# Nanobody changes at the surface of a Pseudomonadota metal-binding protein

The binder, a nanobody (VHH), covers a surface where helices, loops and strands meet on a metal-binding protein from Pseudomonadota. The helical side offers aromatic side chains with acidic residues nearby, and the strands offer tryptophans and backbone groups available for hydrogen bonding.

Target sequence: MGIFFESYQAKVCCLCGSGESLTGEHKIKASALRKIFGKDRMVIGNFDGESIVRPAQGPKSEAFHFTARMCSTCNGARTQAADREFDRFHALVSARLLKGEDPSSVFDLPQYEIGSEAYLNVFRYFSKLLCCHVAESSGPRPLDVSRFAIGAVDRNVVWLRIDADPTYQDFREAHGEHKYAAHGGLIVPVDSTTRRPTSFISSISLGAVRYRFWTNLLPISGEALRWFHRAFWDKCQAAHKDAVENPLSDKQKRRLGV

Starting binder: QVQLVESGGGLVQAGGSLRLSCAASGRITPNYAMGWFRQAPGKEREIVGAILPLNGLTYYADSVRGRVTISRDYAQNTVYLQMNSLKPEDTAVYYCAALEIGPGEDYTLEENYEYWGQGTQVTVSS

Computed backbone of the complex, before any changes:
């Protein structure tokens, strides 16, 4: 019974499950962030996916491609409006941050009234990225997130936090004014008592702006992973154990400015 | 900084209705859950319900389920608690509270709420 999740395979779309006309999608390089947070692309706990600064060749580099696939319909007509809205949204956010304003004030604009098409499209973009991260981590497709991402429903279940990327300052000092990008891969915290996965978390940084986005799992959704998606559940438990045993060093914390 | 001011409390007869308002000042982002809590004399404060403005989900405590509705006016930055079929045991000080939701954060737990109003008294006479 897949009322919360549907099993994912590399030969199907990470948004709708179709096997037809599969294409790739862009992300910020997962392997760079894996170097910070382990090779499984999974981090447990309050680890927020902040990356160690390194140069990237640009937005089109291989570092920004998911290994997970999307069908041409989902990568086109279903999500194209969300992709275009994100470009407008990011420009507005960037301008505010550069002026020293709270970047979340972008939501004070009338066009981003909660429930408007522009508002929904911003969150559809992040919902799409989150689904692709889950699929790349061999996780099952979260149906509430994926249905929202493709516009099948208008019920958003993804949260967004926008702030200044703390590693961008280090990047500018080391490399001057260059295009900077990073992403957090997938972080799946688990409850310390029940060991249930509690959320799917990711992040991207573009220039000085960091976007952190997540969905919170209901207890029953987290339990569904244990009963119906055991391989992924075990992967989350292994990643949690690794994170407990190998916390950030003082050197890594100092490099991140903590 | 966020300030919350409740209004609309007062005296009402059993079986009646009352609508409480919580006006927010300061920046409330789409990440905030808005909760209503109440404290009867000599009792611990308890959740009445909460609304997640991002996705429209609402939570209601069992003691009030079916009798209350939480709604939000985003243009006025105001949250409402509509209470119907009021009973004497609903007599309490009602508080509005706000919580910026993080990953895995439980919006039903009082201790997670960051901002609180001063409260408004509701008295239900028999």
């Amino acid at each position: 019974m897949g009322i919360f999740f549907e099993s994912y395979q590399a030969k199907v779309c990470c948004l709708c499950g179709s096997g037809e006309s599969l294409t790739g999608e862009h992300k910020i390089k997962a392997s760079a962030l894996r170097k910070i947070f382990g090779k499984d692309r999974m981090v447990i706990g309050n680890f927020d996916g902040e990356s160690i600064v390194r140069p990237a060749q640009g937005p089109k580099s291989e570092a920004f491609h998911f290994t997970a696939r999307m069908c041409s319909t989902c990568n086109g007509a279903r999500t194209q409006a969300a992709d275009r809205e994100f470009d407008r949204f990011h420009a507005l956010v960037s301008a505010r941050l550069l002026k020293g304003e709270d970047p979340s004030s972008v939501f004070d604009l009338p066009q981003y009234e909660i429930g408007s098409e522009a508002y929904l499209n911003v969150f559809r973009y992040f919902s799409k990225l989150l689904c692709c991260h889950v699929a790349e981590s061999s996780g099952p497709r979260p149906l509430d997130v994926s249905r929202f991402a493709i516009g099948a429903v208008d019920r958003n279940v993804v949260w967004l936090r926008i702030d200044a990327d703390p590693t961008y300052q280090d990047f500018r000092e080391a490399h001057g004014e260059h295009k900077y990008a990073a992403h957090g891969g997938l972080i799946v915290p688990v409850d310390s008592t029940t060991r249930r996965p509690t959320s799917f978390i990711s992040s991207i940084s573009l220039g000085a702006v960091r976007y952190r986005f997540w969905t919170n799992l209901l207890p029953i959704s987290g339990e569904a992973l244990r009963w119906f998606h055991r391989a992924f559940w075990d992967k989350c438990q292994a990643a949690h154990k690794d994170a407990v045993e190998n916390p950030l060093s003082d050197k890594q914390k100092r490099r991140l400015g903590v | 900084q966020v300030q919350l001011v409740e209004s609309g409390g007062g005296l009402v007869q059993a079986g009646g209705s009352l609508r409480l308002s919580c006006a927010a000042s300061g920046r409330i982002t789409p990440n905030y859950a808005m909760g209503w809590f109440r404290q009867a004399p000599g009792k611990e404060r308890e959740i009445v319900g909460a609304i997640l403005p991002l996705n429209g989900l609402t939570y209601y405590a069992d003691s009030v389920r079916g009798r209350v509705t939480i709604s939000r006016d985003y243009a006025q930055n105001t949250v409402y608690l509509q209470m119907n079929s009021l009973k004497p045991e609903d007599t309490a000080v009602y508080y509005c509270a706000a919580l910026e939701i993080g990953p895995g954060e439980d919006y039903t737990l009082e201790e997670n709420y960051e901002y609180w109003g001063q409260g408004t008294q509701v008295t239900v006479s028999s």

All structures and changes in binding are computed predictions, with no measurement to confirm them. Numbering runs sequentially along each chain and follows no antibody scheme.

In the starting binder, CDR1 reaches the helical side through R27 and P30. Binder N31 (CDR1), L52 and L54 (CDR2) and I101 (CDR3) gather around target W159, while CDR3 residues G102 to G104 meet target I201, W214 and N216. Each candidate is made from, and compared with, the baseline, meaning the best design so far.

## 1. P30L and G104L

P30L with G104L is predicted to be strongly unfavorable for binding. In the baseline, binder P30 rests against target F107 and Y119, and the binder G104 backbone hydrogen-bonds to target N216. The candidate cannot be placed reliably on the target. Leucine may crowd CDR3 where glycine fits, but neither change is tested alone.

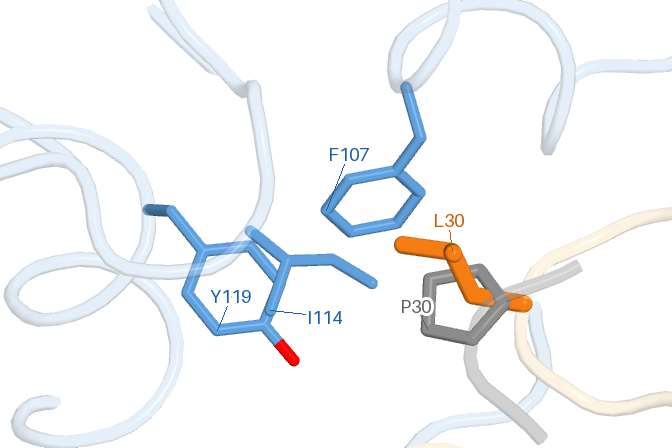
P30L near target F107, I114 and Y119, with the old side chain gray, the new one orange and target residues blue. Throughout, dashed lines are the polar contacts of just the one model drawn; the text follows the consensus of the predictions, so the two can differ.

## 2. P30I

The modeled complex suggests that P30I leaves binding about where the baseline has it. This CDR1 residue keeps target F107 and trades target Y119 for F123, plausibly an even exchange of nonpolar contacts. The starting design remains the baseline.

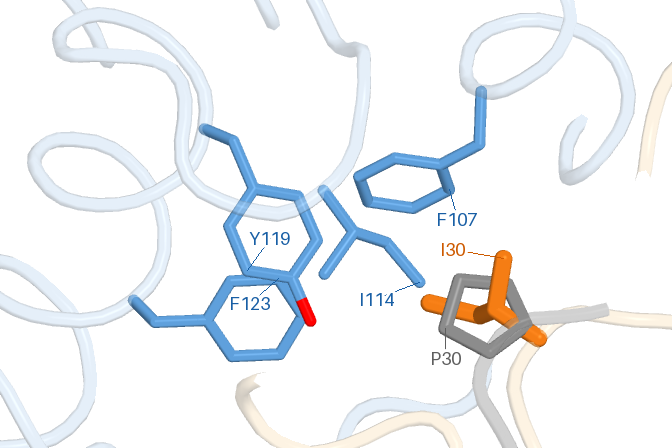
P30I beside target F107, I114, Y119 and F123.

## 3. P30V and P103F

Swapped into the baseline, P30V and P103F impair predicted binding. Binder V30 keeps target F107 and touches I114 instead of Y119. In CDR3, F103 retains proline's contacts with target I201 and W214 and adds V258, while binder L57 gains contact with target R155. These contacts do not explain the decline, though losing the prolines may loosen the loops.

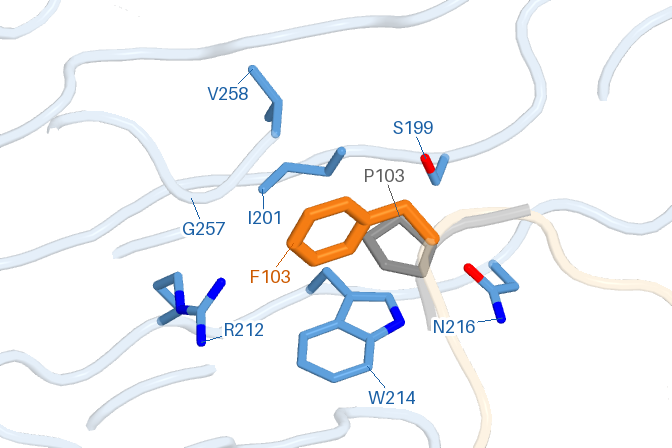
P103F near target I201, W214, N216 and V258.

## 4. T29S and L57D

Carrying T29S and L57D, the binder is predicted to bind better than the baseline. In CDR1, T29 only grazes target S104, and S29 has no lasting contact. In CDR2, L57 has no stable partner, whereas D57 forms a salt bridge with target R155. That charge pairing is a plausible explanation, although the changes are not separated. Both enter the baseline.

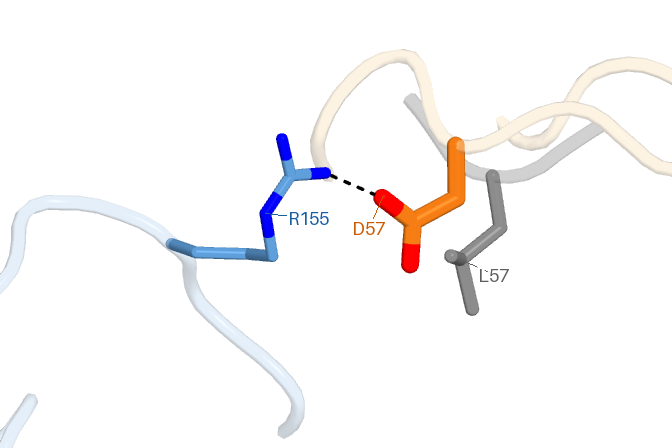
L57D beside target R155.

## 5. L54G and G102F

Together, L54G and G102F seem to hurt modeled binding severely. Binder L54 normally lies against target F123 and the stretch from N156 to W159, and the binder G102 backbone hydrogen-bonds to target N216. No dependable bound arrangement emerges for the candidate. Glycine may leave a gap under CDR2, and phenylalanine may distort CDR3.

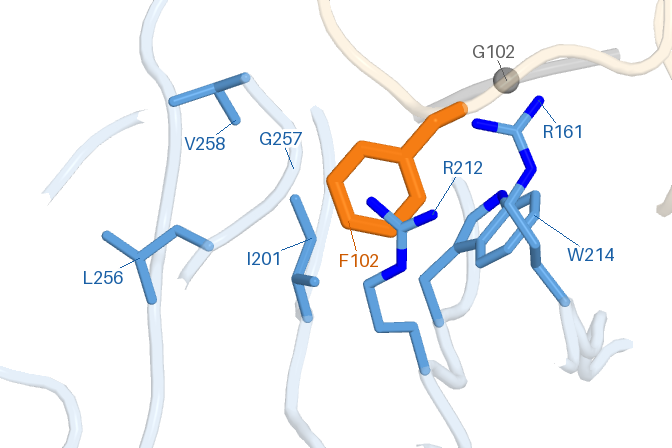
G102F near target R161, I201, R212 and W214.

## 6. P30I and E105D

P30I with E105D is computed to be favorable for binding. Binder P30 touches only target F107 in this baseline, while I30 also reaches target I114 and F123, a nonpolar patch suited to isoleucine. Binder residue 105, in CDR3, just brushes target N216 either way. Since P30I alone is neutral in the starting design, the gain cannot be assigned to it. Both changes are carried forward.

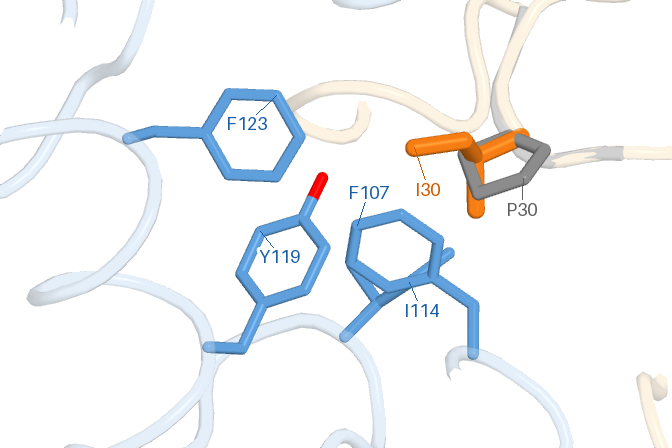
P30I with target F107, I114, Y119 and F123.

## 7. R27K

The modeled complex suggests that R27K makes little difference to binding. In CDR1, R27 hydrogen-bonds to the backbone and side chain of target S104, leans on target S105 and forms a salt bridge with target D108. Lysine pairs with target D102 instead, so a positive charge may serve this acidic edge in more than one way. The baseline keeps arginine.

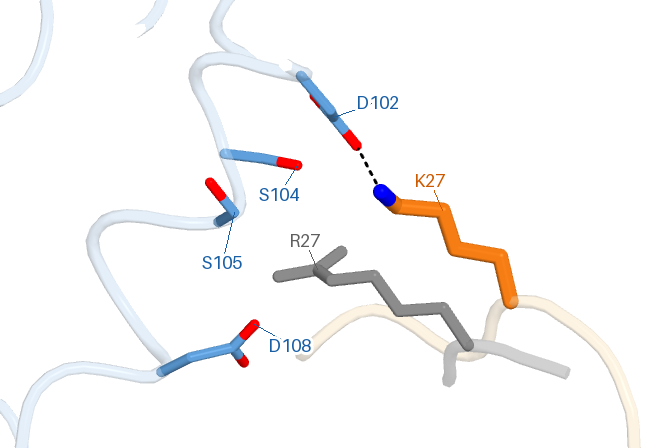
R27K beside target D102, S104, S105 and D108.

## 8. I30E

Introduced into the baseline, I30E weakens predicted binding. Glutamate keeps target F107 but loses I114 and F123, probably because a carboxylate is poorly suited to nonpolar surroundings. The effect spreads: binder R27 loses its salt bridge with target D108, and binder L54 loses its backbone hydrogen bond to target Y119 and its contact with F123.

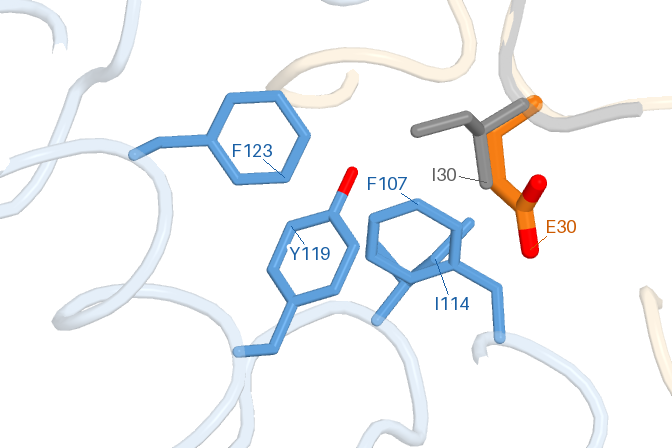
I30E near target F107, I114, Y119 and F123.

## 9. N31R and P103I

With N31R and P103I, the binder is expected to bind far worse than the baseline. Binder N31 lies against target W159 and hydrogen-bonds to the target L160 backbone, while binder P103 sits on target I201 and W214. The candidate's placement is too uncertain to assign new contacts. Arginine may be too long for asparagine's site, and isoleucine may not hold CDR3 in shape.

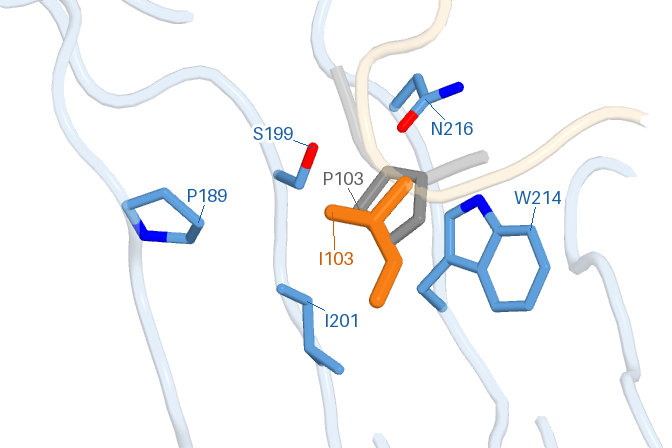
P103I near target S199, I201, W214 and N216.

## 10. I101M

I101M seems not to matter for predicted binding. In CDR3, methionine keeps the contact with target W159 but lacks isoleucine's backbone hydrogen bond to target R161. Binder N55 gains contact with target R155, and binder L54 loses target F123. Either nonpolar side chain appears adequate against the tryptophan. The baseline keeps isoleucine.

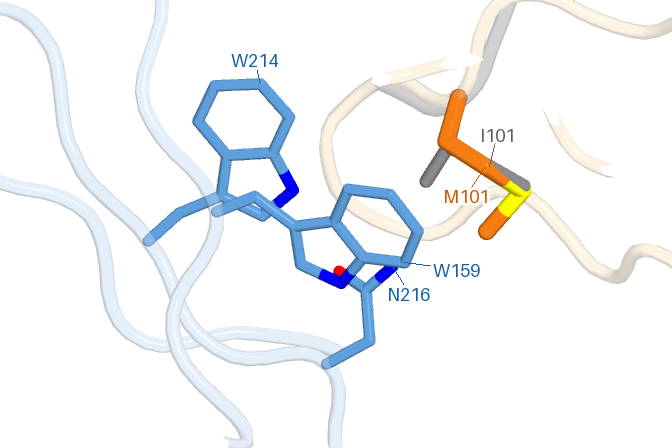
I101M beside target W159, W214 and N216.

## 11. P53W and I101W

P53W with I101W is predicted to be unfavorable for binding. In CDR2, P53 skims target I114 and Y119, and W53 skims only I114. Binder W101 keeps target W159 and reaches N216, but loses the backbone hydrogen bond to R161.

Binder I30 loses target I114 and F123, binder L54 trades its hydrogen bond to target Y119 for packing, and binder N55 gains target W159. The bulky rings may shift how the loops sit.

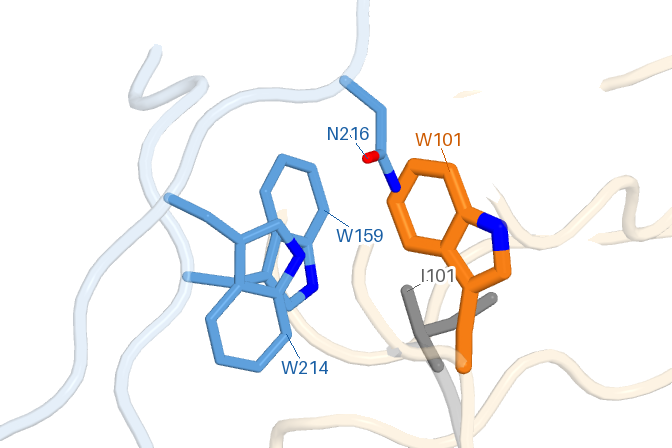
I101W beside target W159, W214 and N216.

## 12. R27Q and G104A

The modeled complex suggests that R27Q with G104A loosens binding relative to the baseline. Binder Q27 holds none of arginine's contacts with target S104, S105 and D108, whereas binder A104 preserves the backbone hydrogen bond to target N216. Binder I30 and L54 lose target F123, L54 also loses target Y119, and binder N55 gains target R155. The missing charge may be responsible, but alanine could contribute.

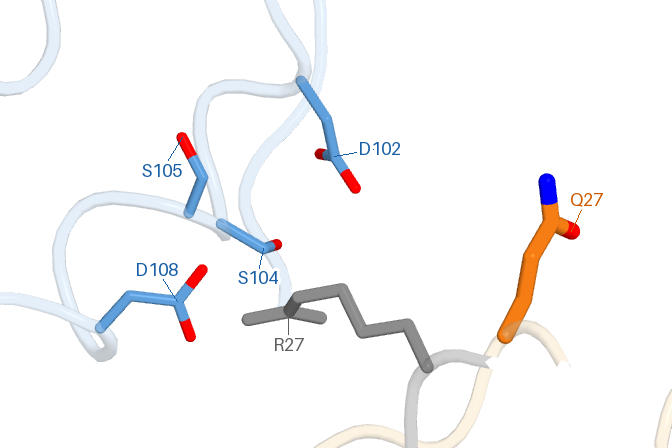
R27Q near target D102, S104, S105 and D108.

## 13. N55F and D57N

Swapped into the baseline's CDR2, N55F and D57N sharply impair computed binding. Binder F55 lies along target N156, V157 and W159 but gives up asparagine's hydrogen bond to the N156 backbone. Binder N57 reduces the salt bridge with target R155 to a hydrogen bond, and binder L54 loses target Y119, F123 and V158. The added aromatic surface apparently cannot offset these losses.

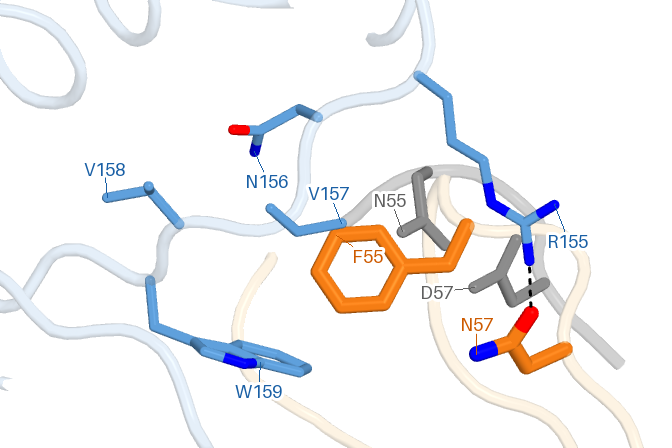
N55F and D57N along target residues R155 to W159.

## 14. N31G and L54Y

Carrying N31G and L54Y, the binder is greatly impaired in predicted binding. Binder G31 loses asparagine's hold on target W159 and L160. Binder Y54 keeps target F123 and W159 but loses N156 to V158 and the backbone hydrogen bond to Y119. Although binder P53 gains contact with target W159, either change could spoil the fit around that ring.

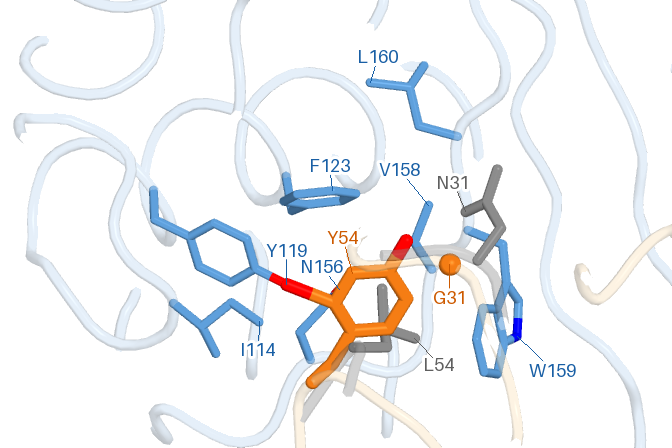
L54Y and N31G near target Y119, F123, W159 and L160.

## 15. R27N and N31L

R27N with N31L, both in CDR1, seems to hurt modeled binding. The short, neutral N27 finds no lasting partner at the target's acidic edge. Binder L31 still touches target W159, but its side chain cannot hydrogen-bond to the target L160 backbone. Either polar loss could account for the decline.

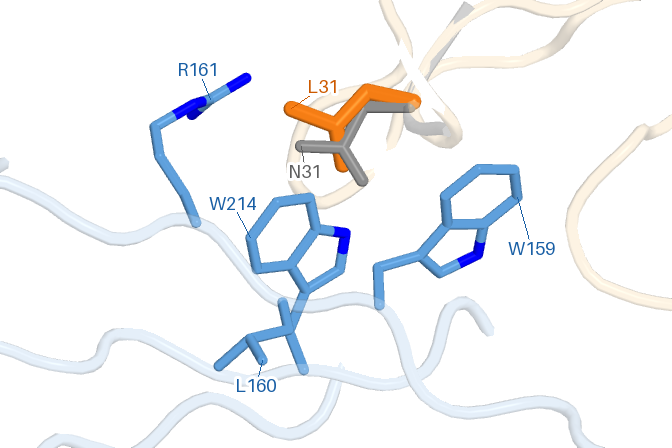
N31L beside target W159, L160, R161 and W214.

## 16. P53I

P53I is predicted to be favorable for binding. Proline lightly contacts target I114 and Y119, and isoleucine only grazes I114, so direct contact does not explain the gain. Binder framework residue Y74 acquires a hydrogen bond to target D108, while binder L54 releases target N156 to V158. Replacing proline may let CDR2 settle differently. P53I enters the baseline.

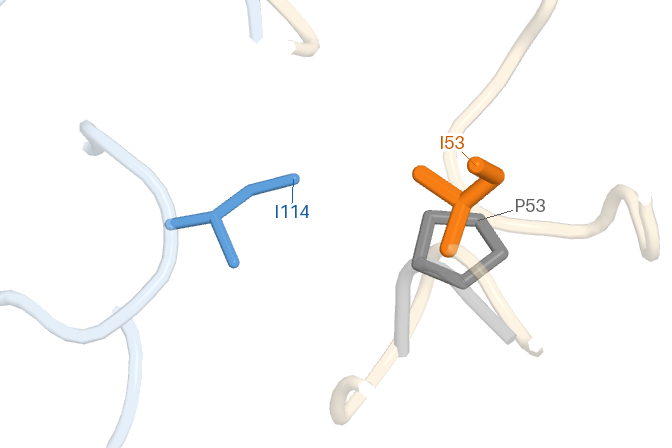
P53I beside target I114.

## 17. L54G and G102F

The modeled complex suggests that L54G with G102F loosens binding relative to the updated baseline. Binder G54 keeps the backbone hydrogen bond to target Y119 but has no side chain to cover target F123 and W159. Binder F102 rests on target R161 and loses the backbone hydrogen bond to N216. Binder Y74 also loses its bond to target D108. The decline is milder than in candidate 5, and again either change could contribute.

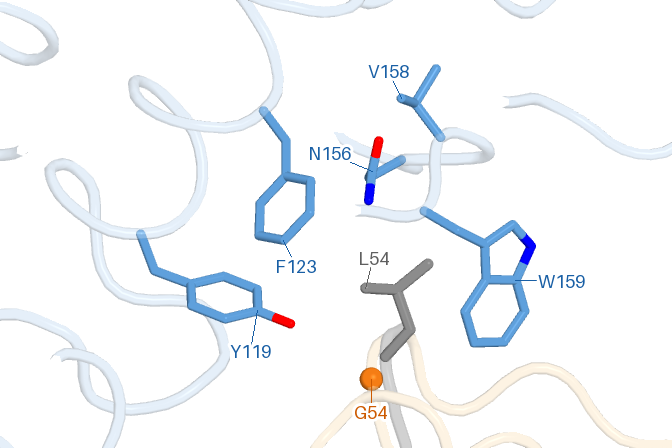
L54G near target Y119, F123 and W159.

## The best design and what the target wants

Candidate 16 is the best overall. It carries T29S, P30I, P53I, L57D and E105D, has a confidently modeled interface, and is predicted to bind far better than the starting design.

Final binder: QVQLVESGGGLVQAGGSLRLSCAASGRISINYAMGWFRQAPGKEREIVGAILILNGDTYYADSVRGRVTISRDYAQNTVYLQMNSLKPEDTAVYYCAALEIGPGDDYTLEENYEYWGQGTQVTVSS

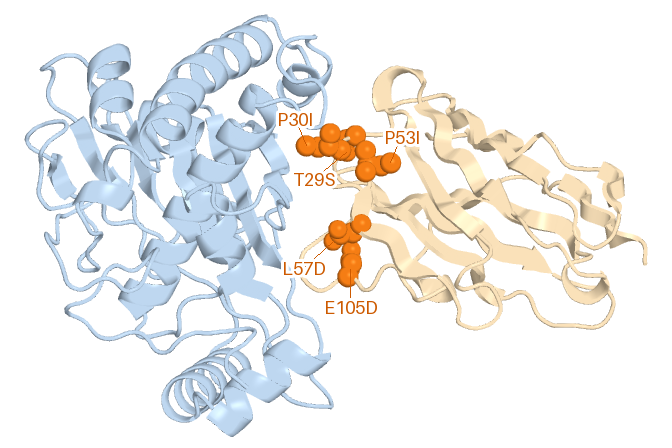
The whole final complex, with the target pale blue, the binder pale orange and side chains that differ from the start as orange spheres.

The predictions favor a nonpolar center of medium-sized side chains. Binder I30 covers target F107, I114, Y119 and F123, while binder L52, L54 and I101 surround target W159. Methionine serves about as well at binder position 101, and isoleucine is preferred to proline at 53, probably through loop shape.

At the edges, they favor complementary charges: arginine or lysine at binder position 27 for target D108 or D102, and aspartate at binder position 57 for target R155. Hydrogen bonds complete the modeled fit, from binder N31 and N55 to the target L160 and N156 backbones, and from binder Y74 to target D108. In CDR3, G102 and G104 present their backbones to target N216, with binder P103 against target I201 and W214.

The predictions argue against glutamate at binder position 30. On the less direct evidence of paired changes, they also discourage neutralizing binder position 27 or 57, replacing N31, L54, N55 or P103, and adding bulky side chains at 101, 102 or 104, or tryptophan at 53.